A tryptophan in one of the target's helices gives this site its character: with a neighbouring phenylalanine, prolines and valine, it offers a binder a largely greasy, aromatic surface. The target is the NifU N-terminal domain-containing protein from Nevskiales; NifU proteins serve as scaffolds for assembling iron-sulfur clusters. The binder is a nanobody. Structures and outcomes alike are computed, not measured: each verdict on binding comes from scoring a predicted complex.

Target sequence: MSIEHGIDPANPFDYPQPIWSRFERCVGEAAERAGRFADGTPGVAEGRAGTPAARSVLELQLRFDGERVADARFRAYGCPSSIAVGSWIADWSIGRSASELAGLNARQLREVLEIPEDRAHCALMGEDAIKALLARRSQSSTQT

Starting nanobody, the first template: EVQLVESGGGLVQAGGSLRLSCVASGITIGNHRMAWYRQPPGNERDWVATIYQVFTVYADSVKGRFTVSRDNAKNTLYLQMNSLEPEDTATYYCWDKANDIWGQGTLVTVSS

In silico complex, binder last:
């Protein structure tokens, strides 16, 4: 398979396909899991990472049914890598328990999305969002 | 008041071209995520193309034929439509995700 050398207008910075395909889905109509759950939805835990100053922000919501994630939503701002990280985590989380979610790390994210070194902060942001979500859920578990 | 106003629609023969414009007022569109949608007669609204920062993405049915762009100096989003087919007949709408607003649409009719 060959592409004309130079600029690919659809992928102008030659992002790896695991990132680019998720980015395309998220900004097109098939934006699976983009957004937020309705306010008051039972079982939703939230986590956020990144900063506006870094121009990378990820907000993650996971809806637990008992001990396992039944559904997920995310909002991400930043480059295609940041959006792809949010999308991948939302999909990956389905069916997992809190202890399984705790196993997510930036190395795994970099490997599965082929995140280049100059975008490594996007993988760290993904790990941090899950950690923040789990910490917040732990603090709230005595209320349910 | 924030508005999006589409223009440039009309009747064109298959194989022809049109350029649609979506002029924004009351906001600066900058790097907003914006999109073109279309609603064929008697059908639901379908996604056509999105621009996000410098990135553009397209529905499979229009890849290679349509190009979305914007001119921030004119606060305008464009859709260049080439090699038009009768199946492209629809009312075309622009959408600004940042403000969640839609234009009123412009009709494109492609005759065979």
């Amino acid at each position: 398979m060959s592409i004309e050398h130079g600029i690919d207008p659809a992928n102008p910075f030659d992002y790896p396909q695991p990132i680019w395909s998720r980015f395309e889905r998220c900004v097109g109509e098939a934006a699976e899991r983009a957004g937020r759950f309705a306010d008051g939805t039972p079982g939703v835990a939230e986590g956020r990472a990144g900063t506006p100053a870094a121009r990378s922000v990820l907000e993650l919501q996971l809806r637990f049914d008992g001990e396992r994630v039944a559904d997920a939503r995310f909002r991400a701002y930043g480059c295609p890598s940041s959006i792809a990280v949010g999308s991948w985590i939302a999909d990956w989380s389905i069916g997992r328990s809190a202890s399984e979610l705790a196993g997510l790390n930036a190395r795994q994210l970099r490997e599965v999305l082929e995140i280049p070194e100059d975008r490594a902060h996007c993988a760290l942001m993904g790990e941090d969002a899950i950690k923040a979500l789990l910490a917040r859920r732990s603090q709230s578990s005595t209320q349910t | 008041e924030v508005q999006l106003v589409e223009s440039g629609g009309g009747l064109v023969q298959a194989g022809g071209s049109l350029r649609l414009s979506c002029v924004a007022s009351g906001i600066t569109i900058g790097n907003h995520r914006m999109a073109w949608y279309r609603q064929p007669p008697g059908n639901e609204r379908d996604w056509v193309a999105t621009i996000y920062q410098v990135f553009t993405v397209y529905a499979d049915s229009v890849k290679g034929r349509f190009t979305v762009s914007r001119d921030n100096a004119k606060n305008t989003l464009y859709l260049q439509m080439n090699s038009l087919e009768p199946e492209d007949t629809a009312t075309y709408y622009c959408w600004d995700k940042a403000n969640d607003i839609w234009g009123q649409g412009t009709l494109v009719t492609v005759s065979s």

Residues are numbered sequentially along each chain, not by an antibody scheme. In the starting model, the binder's CDR2 does most of the work. Its Phe55 sits among target residues Pro12, Phe13, Tyr15, Trp20, Phe23 and Pro80. Binder Tyr52 and Thr50 hydrogen-bond to the backbone of target Gly78 and Val27, while binder Arg33 and Trp47 add contacts nearby.

## Variant 1: CDR1 and CDR2

The edits are Gly30Ser, Met34Val, Gln53Leu and Val57Ile. In the template, Gly30 and Met34 have no lasting target contact, Gln53 grazes target Tyr77 and Gly78, and Val57 lies against target Phe23, Glu24 and Val27.

Following these edits, this binder is predicted to bind the target less tightly. The model no longer settles on a reliable placement, so the new contacts cannot be read, and the old ones do not show which edit matters. The template stays.

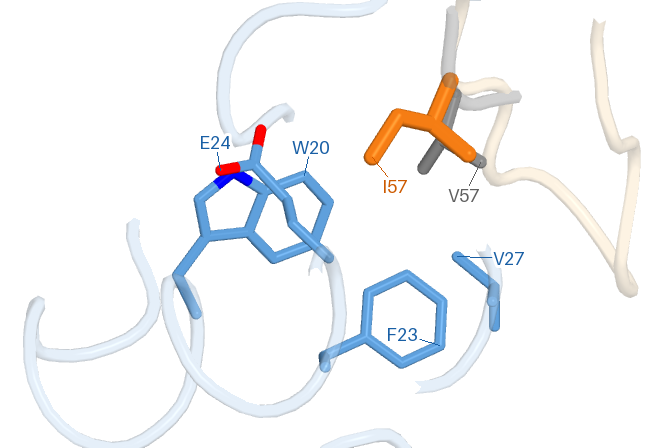
Close-up of Val57Ile, with the old side chain gray, the new one orange and target residues Trp20, Phe23, Glu24 and Val27 blue. The close-ups each come from a single predicted structure, whose polar contacts are dashed; the text goes by what most predictions agree on, which may be fewer bonds.

## Variant 2: position 57 alone

The single edit is Val57Ala, at the CDR2 residue resting on target Phe23, Glu24 and Val27.

The complex formed by the target and the binder bearing Val57Ala is likely much looser than with the template. Its placement is uncertain. Alanine is smaller than valine, so a probable reason is lost greasy contact with Phe23 and Val27. The template is unchanged.

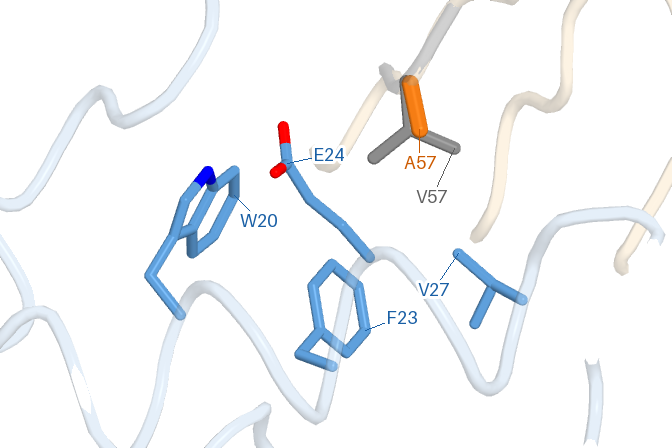
Close-up of Val57Ala laid onto the earlier design's pose, with target residues Trp20, Phe23, Glu24 and Val27.

## Variant 3: CDR1 and the CDR2 loop

The edits are Arg33Leu, Gln53Leu, Thr56Ile and Val57Arg. Arg33 rests on target Val27, Gln53 grazes Tyr77 and Gly78, Thr56 grazes Ala10, and Val57 meets Phe23, Glu24 and Val27.

Together, these edits leave the predicted hold of the binder on the target looser than the template's. No dependable new contacts emerge. Arg57 may be a poor match for Phe23 and Val27 because it brings charge to greasy neighbours, but the other edits could also contribute. The template carries on.

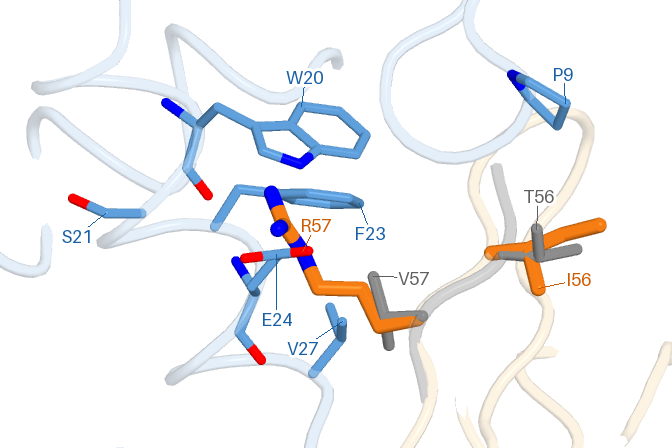
Close-up of Val57Arg and Thr56Ile laid onto the earlier design's pose, with target residues Pro9, Trp20, Ser21, Phe23, Glu24 and Val27.

## Variant 4: two CDR2 aromatics

The edits are Tyr52Val and Phe55Tyr. Tyr52 touches target Phe23 and Ile83 and hydrogen-bonds to the backbone of Gly78; Phe55 fills the patch formed by Pro12, Phe13, Tyr15, Trp20, Phe23 and Pro80.

The binder with Tyr52Val and Phe55Tyr should, by prediction, bind the target less avidly than the template. The new interface is unresolved. Valine's side chain cannot make tyrosine's hydrogen bond, which may explain part of the loss; the effect of Tyr55 remains hidden. The template is kept.

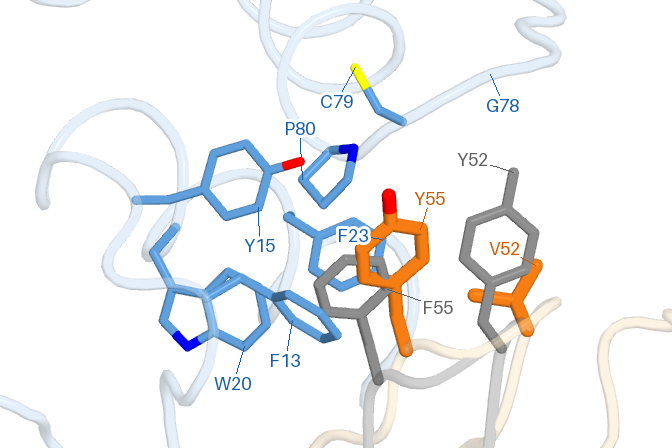
Close-up of Phe55Tyr and Tyr52Val, with target residues Phe13, Tyr15, Trp20, Phe23, Gly78, Cys79 and Pro80.

## Variant 5: position 55 alone

The edit is Phe55Leu, replacing the ring that meets target Pro12, Phe13, Tyr15, Trp20, Phe23 and Pro80.

Phe55Leu weakens predicted binding to the target. The model gives no trustworthy new placement. Leucine is still greasy but has no aromatic ring, so the likely cost is a poorer match to this aromatic patch. The template remains in place.

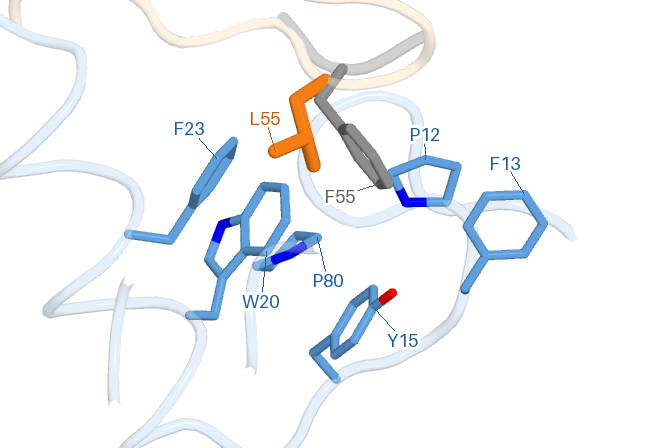
Close-up of Phe55Leu laid onto the earlier design's pose, with target residues Pro12, Phe13, Tyr15, Trp20, Phe23 and Pro80.

## Variant 6: charge and size across the paratope

The edits are Arg33Tyr, Thr50Ser, Phe55Lys and Val57Leu. Arg33 and Thr50 both meet target Val27, where Thr50 also hydrogen-bonds to the backbone. Phe55 occupies the patch around Trp20, and Val57 lies against Phe23, Glu24 and Val27.

Put simply, these edits make this binder stick to the target far less tightly, by prediction. Its new contacts cannot be assigned. Lys55 probably hurts by placing a positive charge among greasy residues, though the edits are not separated. The template does not change.

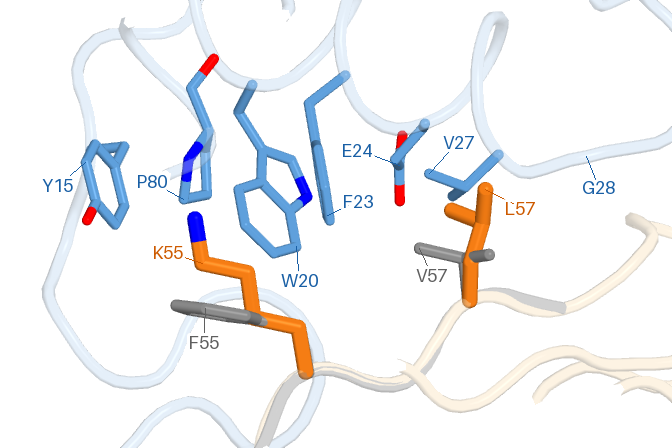
Close-up of Phe55Lys and Val57Leu laid onto the earlier design's pose, with target residues Tyr15, Trp20, Phe23, Glu24, Val27, Gly28 and Pro80.

## Variant 7: tyrosines in CDR2 and CDR3

The edits are His32Asn, Phe55Tyr, Thr56Tyr and Lys97Tyr. His32 and Lys97 have no lasting target contact, Thr56 grazes Ala10, and Phe55 sits in the patch around Trp20.

Following these edits, this binder is predicted to bind the target far more tightly. Tyr55 keeps the contacts with Pro12, Phe13, Trp20, Phe23 and Pro80 but not Tyr15. Asn32 still has no lasting contact, and Tyr56 only grazes Ala10. Tyr97 now rests on target Arg75; replacing a positive charge with an aromatic ring there may help, though no edit can claim the gain alone. All four carry forward in the new template.

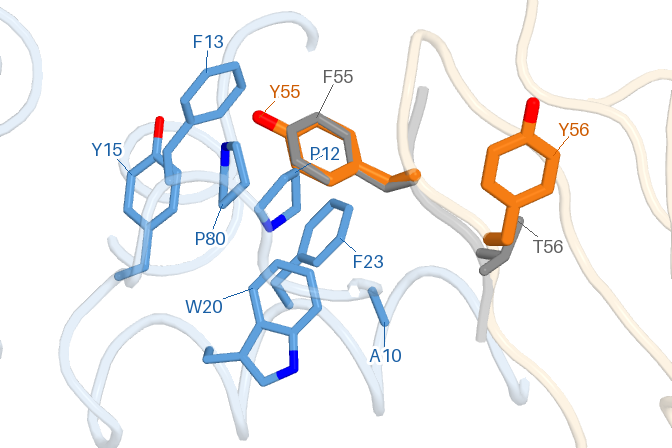
Close-up of Phe55Tyr and Thr56Tyr, with target residues Ala10, Pro12, Phe13, Tyr15, Trp20, Phe23 and Pro80.

## Variant 8: neighbouring tyrosines

The edits are Tyr55Leu and Tyr56Phe. Tyr55 meets target Pro12, Phe13, Trp20, Phe23 and Pro80; Tyr56 grazes Ala10.

The complex formed by the target and the binder bearing Tyr55Leu and Tyr56Phe is likely looser than with the template. Leu55 reaches the same residues, but Phe56 loses its light touch. Elsewhere, binder Arg33 gains a hydrogen bond to the backbone of Cys26, while Tyr97 leaves Arg75. Loss of the ring at 55 is a plausible contributor. The template stands.

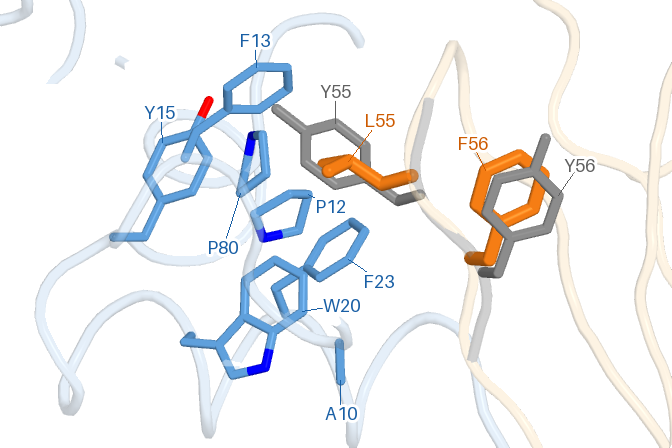
Close-up of Tyr55Leu and Tyr56Phe, with target residues Ala10, Pro12, Phe13, Tyr15, Trp20, Phe23 and Pro80.

## Variant 9: CDR2 and CDR3

The edits are Thr50Val and Tyr97Trp. Thr50 touches target Val27 and hydrogen-bonds to its backbone; Tyr97 rests on Arg75.

Thr50Val and Tyr97Trp leave the predicted hold of the binder on the target much looser than the template's. The new arrangement is unclear. Valine's side chain cannot form threonine's hydrogen bond, a likely penalty, but the share due to Trp97 is unknown. The template is retained.

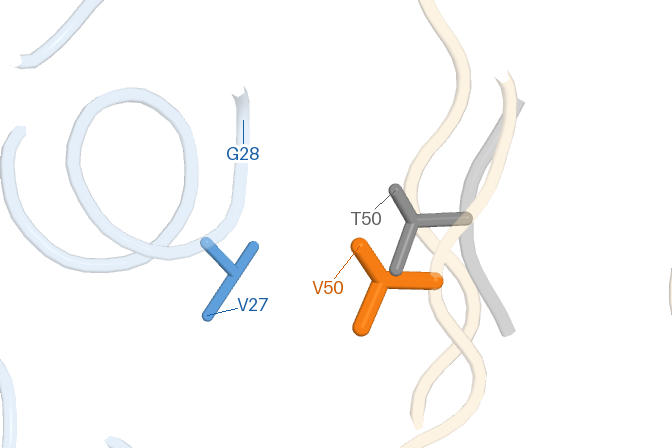
Close-up of Thr50Val, with target residues Val27 and Gly28.

## Variant 10: two new tyrosines

The edits are Arg33Tyr and Val54Tyr. Arg33 rests on target Val27, and Val54 grazes Pro12 and Phe13.

The binder with Arg33Tyr and Val54Tyr should, by prediction, bind the target far less avidly than the template. No new contact can be trusted. Tyr54 is much bulkier than valine and may fit poorly, but the pair does not reveal which edit is responsible. Neither is adopted.

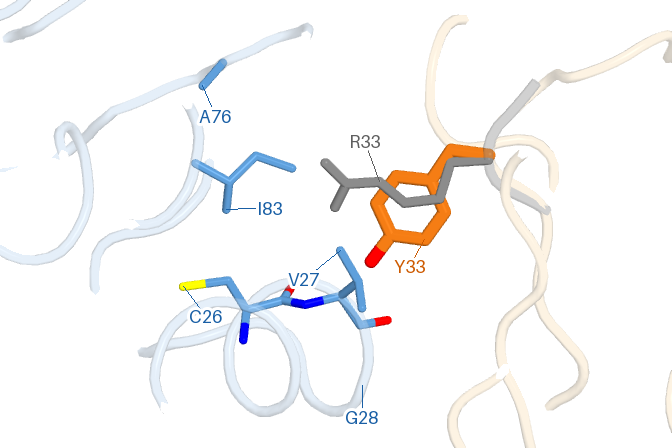
Close-up of Arg33Tyr laid onto the earlier design's pose, with target residues Cys26, Val27, Gly28, Ala76 and Ile83.

## Variant 11: CDR2 and the CDR3 tip

The edits are Tyr55Phe and Ala98Trp. Tyr55 occupies the patch around target Trp20; Ala98 only grazes Arg75.

Tyr55Phe and Ala98Trp strengthen predicted binding to the target. Phe55 keeps the contacts of Tyr55. Trp98 lies against target Val57, Glu59, Arg75 and Ala76, and its backbone hydrogen-bonds to Arg75. The binder shifts: Arg33, Gln53 and Tyr97 gain hydrogen bonds to the backbone of Cys26, Gly78 and Ala76, while binder Val57 loses its firm contacts with Glu24 and Val27. Trp98's larger surface is a likely source of the gain, though the edits came together. Both enter the new template.

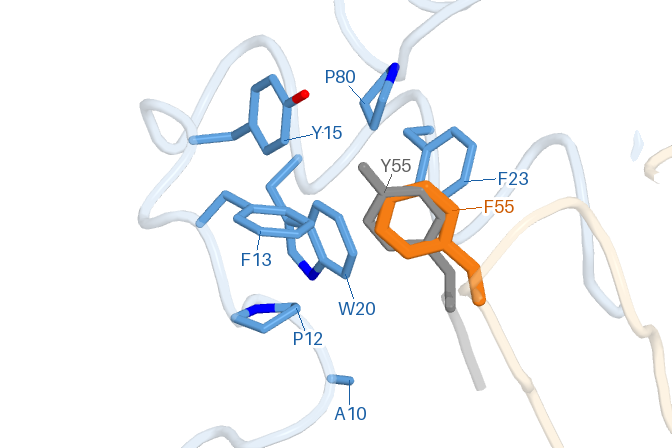
Close-up of Tyr55Phe, with target residues Ala10, Pro12, Phe13, Tyr15, Trp20, Phe23 and Pro80.

## Variant 12: position 33 alone

The edit is Arg33Phe. Arg33 touches target Val27 and hydrogen-bonds to the backbone of Cys26.

Put simply, Arg33Phe makes this binder stick to the target less tightly, by prediction. Phe33 reaches Val27, Ala30 and Ile83, and binder Tyr37 gains contact and a hydrogen bond at Ala31. Binder Trp47 trades Glu29 for Val27, and Thr50 loses its hydrogen bond to Val27. The extra greasy contact probably does not repay the lost polar ones. Arg33 stays in the template.

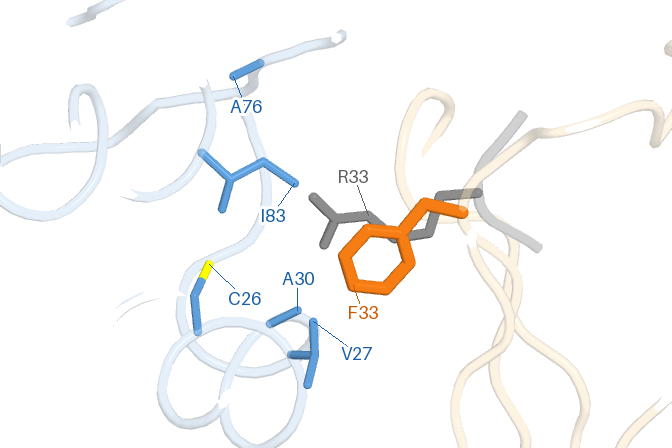
Close-up of Arg33Phe, with target residues Cys26, Val27, Ala30, Ala76 and Ile83.

## Variant 13: CDR2 with a CDR3 histidine

The edits are Tyr52Leu, Val54Thr, Phe55Tyr and Tyr97His. Tyr52 touches target Phe23 and Tyr77 and hydrogen-bonds to the Gly78 backbone. Val54 meets Phe13, Phe55 fills the patch around Trp20, and Tyr97 rests on Arg75 with a hydrogen bond to the Ala76 backbone.

Following these edits, this binder is predicted to bind the target far less tightly. The contacts that replace the old ones are indeterminate. Leucine cannot supply Tyr52's hydrogen bond, a probable part of the loss; the verdict on Tyr55 is obscured by its companions. The template holds.

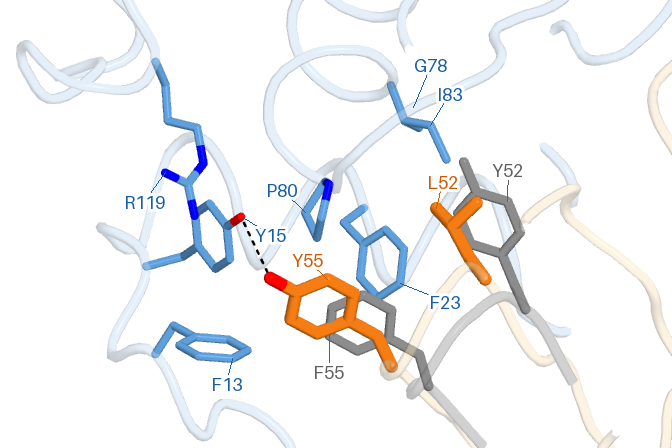
Close-up of Phe55Tyr and Tyr52Leu, with target residues Phe13, Tyr15, Phe23, Gly78, Pro80, Ile83 and Arg119.

## Variant 14: CDR2 polarity and the CDR3 tip

The edits are Thr50Ile, Tyr52Phe, Val54Ala and Trp98Glu. Thr50 and Tyr52 hydrogen-bond to the backbone of target Val27 and Gly78, Val54 meets Phe13, and Trp98 covers Val57, Glu59, Arg75 and Ala76.

The complex formed by the target and the binder bearing these edits is likely much looser than with the template. Its interface cannot be placed reliably. Ile50 and Phe52 lack the side-chain hydroxyls of the residues they replace, so lost hydrogen bonds are a reasonable suspect, alongside the loss of Trp98. The template persists.

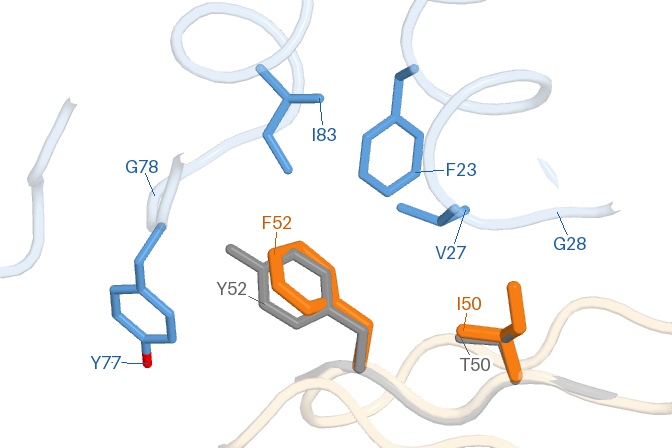
Close-up of Tyr52Phe and Thr50Ile laid onto the earlier design's pose, with target residues Phe23, Val27, Gly28, Tyr77, Gly78 and Ile83.

## Variant 15: smaller CDR2 side chains

The edits are Asn32Leu, Thr50Ser, Phe55Ile and Val57Ala. Asn32 grazes target Tyr77, Thr50 touches Val27 and hydrogen-bonds to its backbone, Phe55 fills the patch around Trp20, and Val57 grazes Val27.

These edits leave the predicted hold of the binder on the target much looser than the template's. The binder shifts. Ser50 keeps the hydrogen bond but not the firm side-chain contact; Ile55 retains only Phe23 from the old patch. Leu32 and Ala57 still graze their former neighbours, and Val54 leaves Phe13. Losing the ring at 55 probably matters, but the edits remain entangled. The template is untouched.

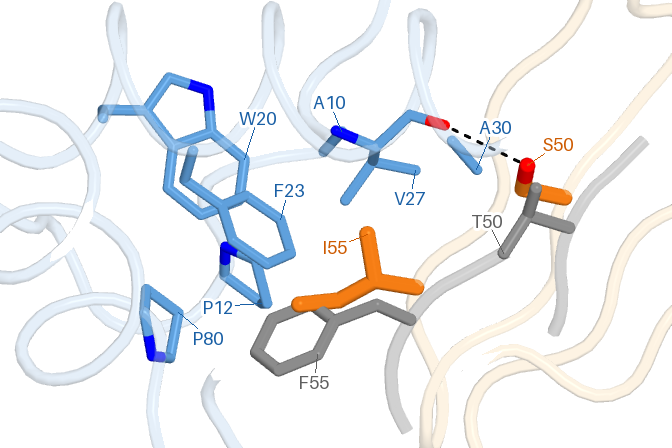
Close-up of Phe55Ile and Thr50Ser, with target residues Ala10, Pro12, Trp20, Phe23, Val27, Ala30 and Pro80.

## Variant 16: CDR1, CDR2 and a CDR3 acid

The edits are Arg33Phe, Gln53Tyr, Val54Trp and Tyr97Glu. Arg33 touches target Val27 and hydrogen-bonds to the Cys26 backbone; Gln53 hydrogen-bonds to the Gly78 backbone. Val54 meets Phe13, while Tyr97 meets Arg75 and hydrogen-bonds to the Ala76 backbone.

The binder with these edits should, by prediction, bind the target far less avidly than the template. The model offers no settled interface. Phe33 cannot replace arginine's hydrogen bond, one likely cost among several possible ones. The template continues.

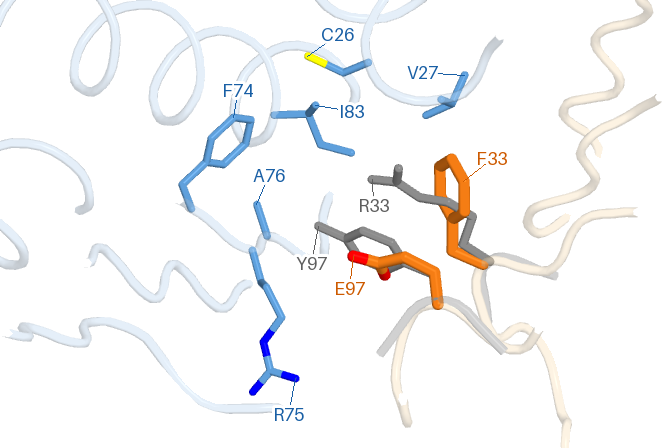
Close-up of Arg33Phe and Tyr97Glu laid onto the earlier design's pose, with target residues Cys26, Val27, Phe74, Arg75, Ala76 and Ile83.

## Variant 17: position 55 revisited

The edit is Phe55Tyr, made alone. Phe55 meets target Pro12, Phe13, Trp20, Phe23 and Pro80.

Phe55Tyr strengthens predicted binding to the target. Tyr55 keeps Pro12, Trp20, Phe23 and Pro80 but loses Phe13, as does binder Val54. The ring is preserved and a polar hydroxyl added, yet the listed contacts do not explain the gain. Tyr55 joins the new template.

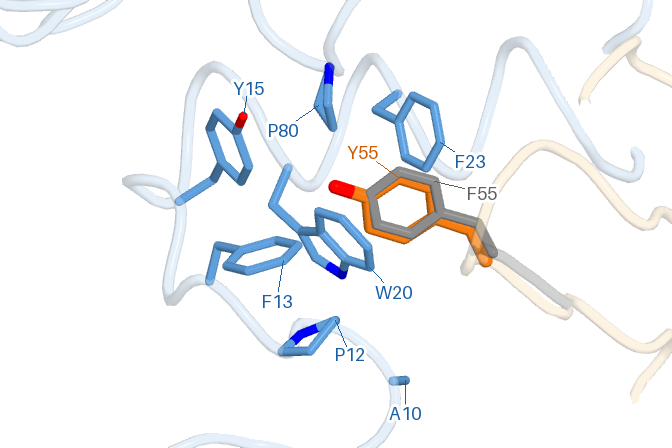
Close-up of Phe55Tyr, with target residues Ala10, Pro12, Phe13, Tyr15, Trp20, Phe23 and Pro80.

## Variant 18: CDR1 charge and a larger CDR2 ring

The edits are Asn31Glu and Tyr52Trp. Asn31 grazes target Tyr77; Tyr52 touches Phe23 and Tyr77 and hydrogen-bonds to the Gly78 backbone.

Put simply, Asn31Glu and Tyr52Trp make this binder stick to the target far less tightly, by prediction. Glu31 grazes target Arg55, while Trp52 meets Phe23, Val27 and Ile83 without the Gly78 hydrogen bond. That lost polar contact is a likely contributor, but Glu31 is not tested separately. The template survives unchanged.

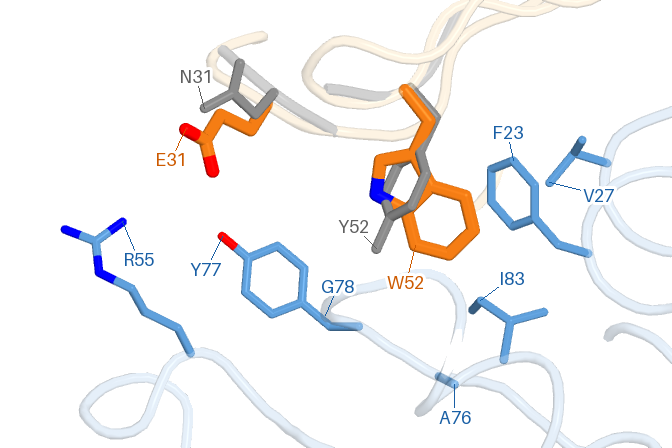
Close-up of Tyr52Trp and Asn31Glu, with target residues Phe23, Val27, Arg55, Ala76, Tyr77, Gly78 and Ile83.

## The best design and what the site wants

The best design is the template set by the lone Phe55Tyr edit. It differs from the start by Asn32, Tyr55, Tyr56, Tyr97 and Trp98, and is predicted to bind far more tightly. Its modelled interface carries moderate confidence.

Final nanobody: EVQLVESGGGLVQAGGSLRLSCVASGITIGNNRMAWYRQPPGNERDWVATIYQVYYVYADSVKGRFTVSRDNAKNTLYLQMNSLEPEDTATYYCWDYWNDIWGQGTLVTVSS

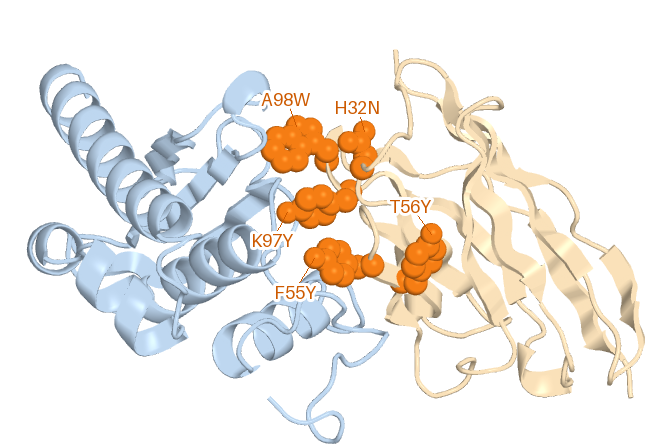
The whole final complex, with the target pale blue, the binder pale orange and the side chains that differ from the start shown as orange spheres.

The predictions favor an aromatic side chain at binder position 55, against target Pro12, Trp20, Phe23 and Pro80. Tyrosine beats phenylalanine when tested alone in the later template. Leucine alone is worse; isoleucine and lysine also fail, but only in company.

Around this patch, polar anchors deserve protection. Keep Arg33 for the Cys26 backbone: phenylalanine alone is worse there. Keep Thr50 for Val27 and Tyr52 for Gly78; every replacement tried at either position accompanies a loss, though always with other edits. Gln53 also reaches the Gly78 backbone in the final model, but its own value is not isolated.

In CDR3, favor Tyr97 beside target Arg75 and Ala76, and a broad Trp98 across Val57, Glu59, Arg75 and Ala76. Both arrive in improved combinations, so their separate contributions remain probable, not proven.

Keep Val57 in the binder: alanine alone is much worse in the starting template, and no replacement tried there helps. Avoid trimming the aromatic contact at 55, putting charge into the greasy patch, or trading side-chain hydrogen bonds for extra bulk. Changes to several anchors at once fare badly in these predictions, and whether any of these designs truly binds is still unknown.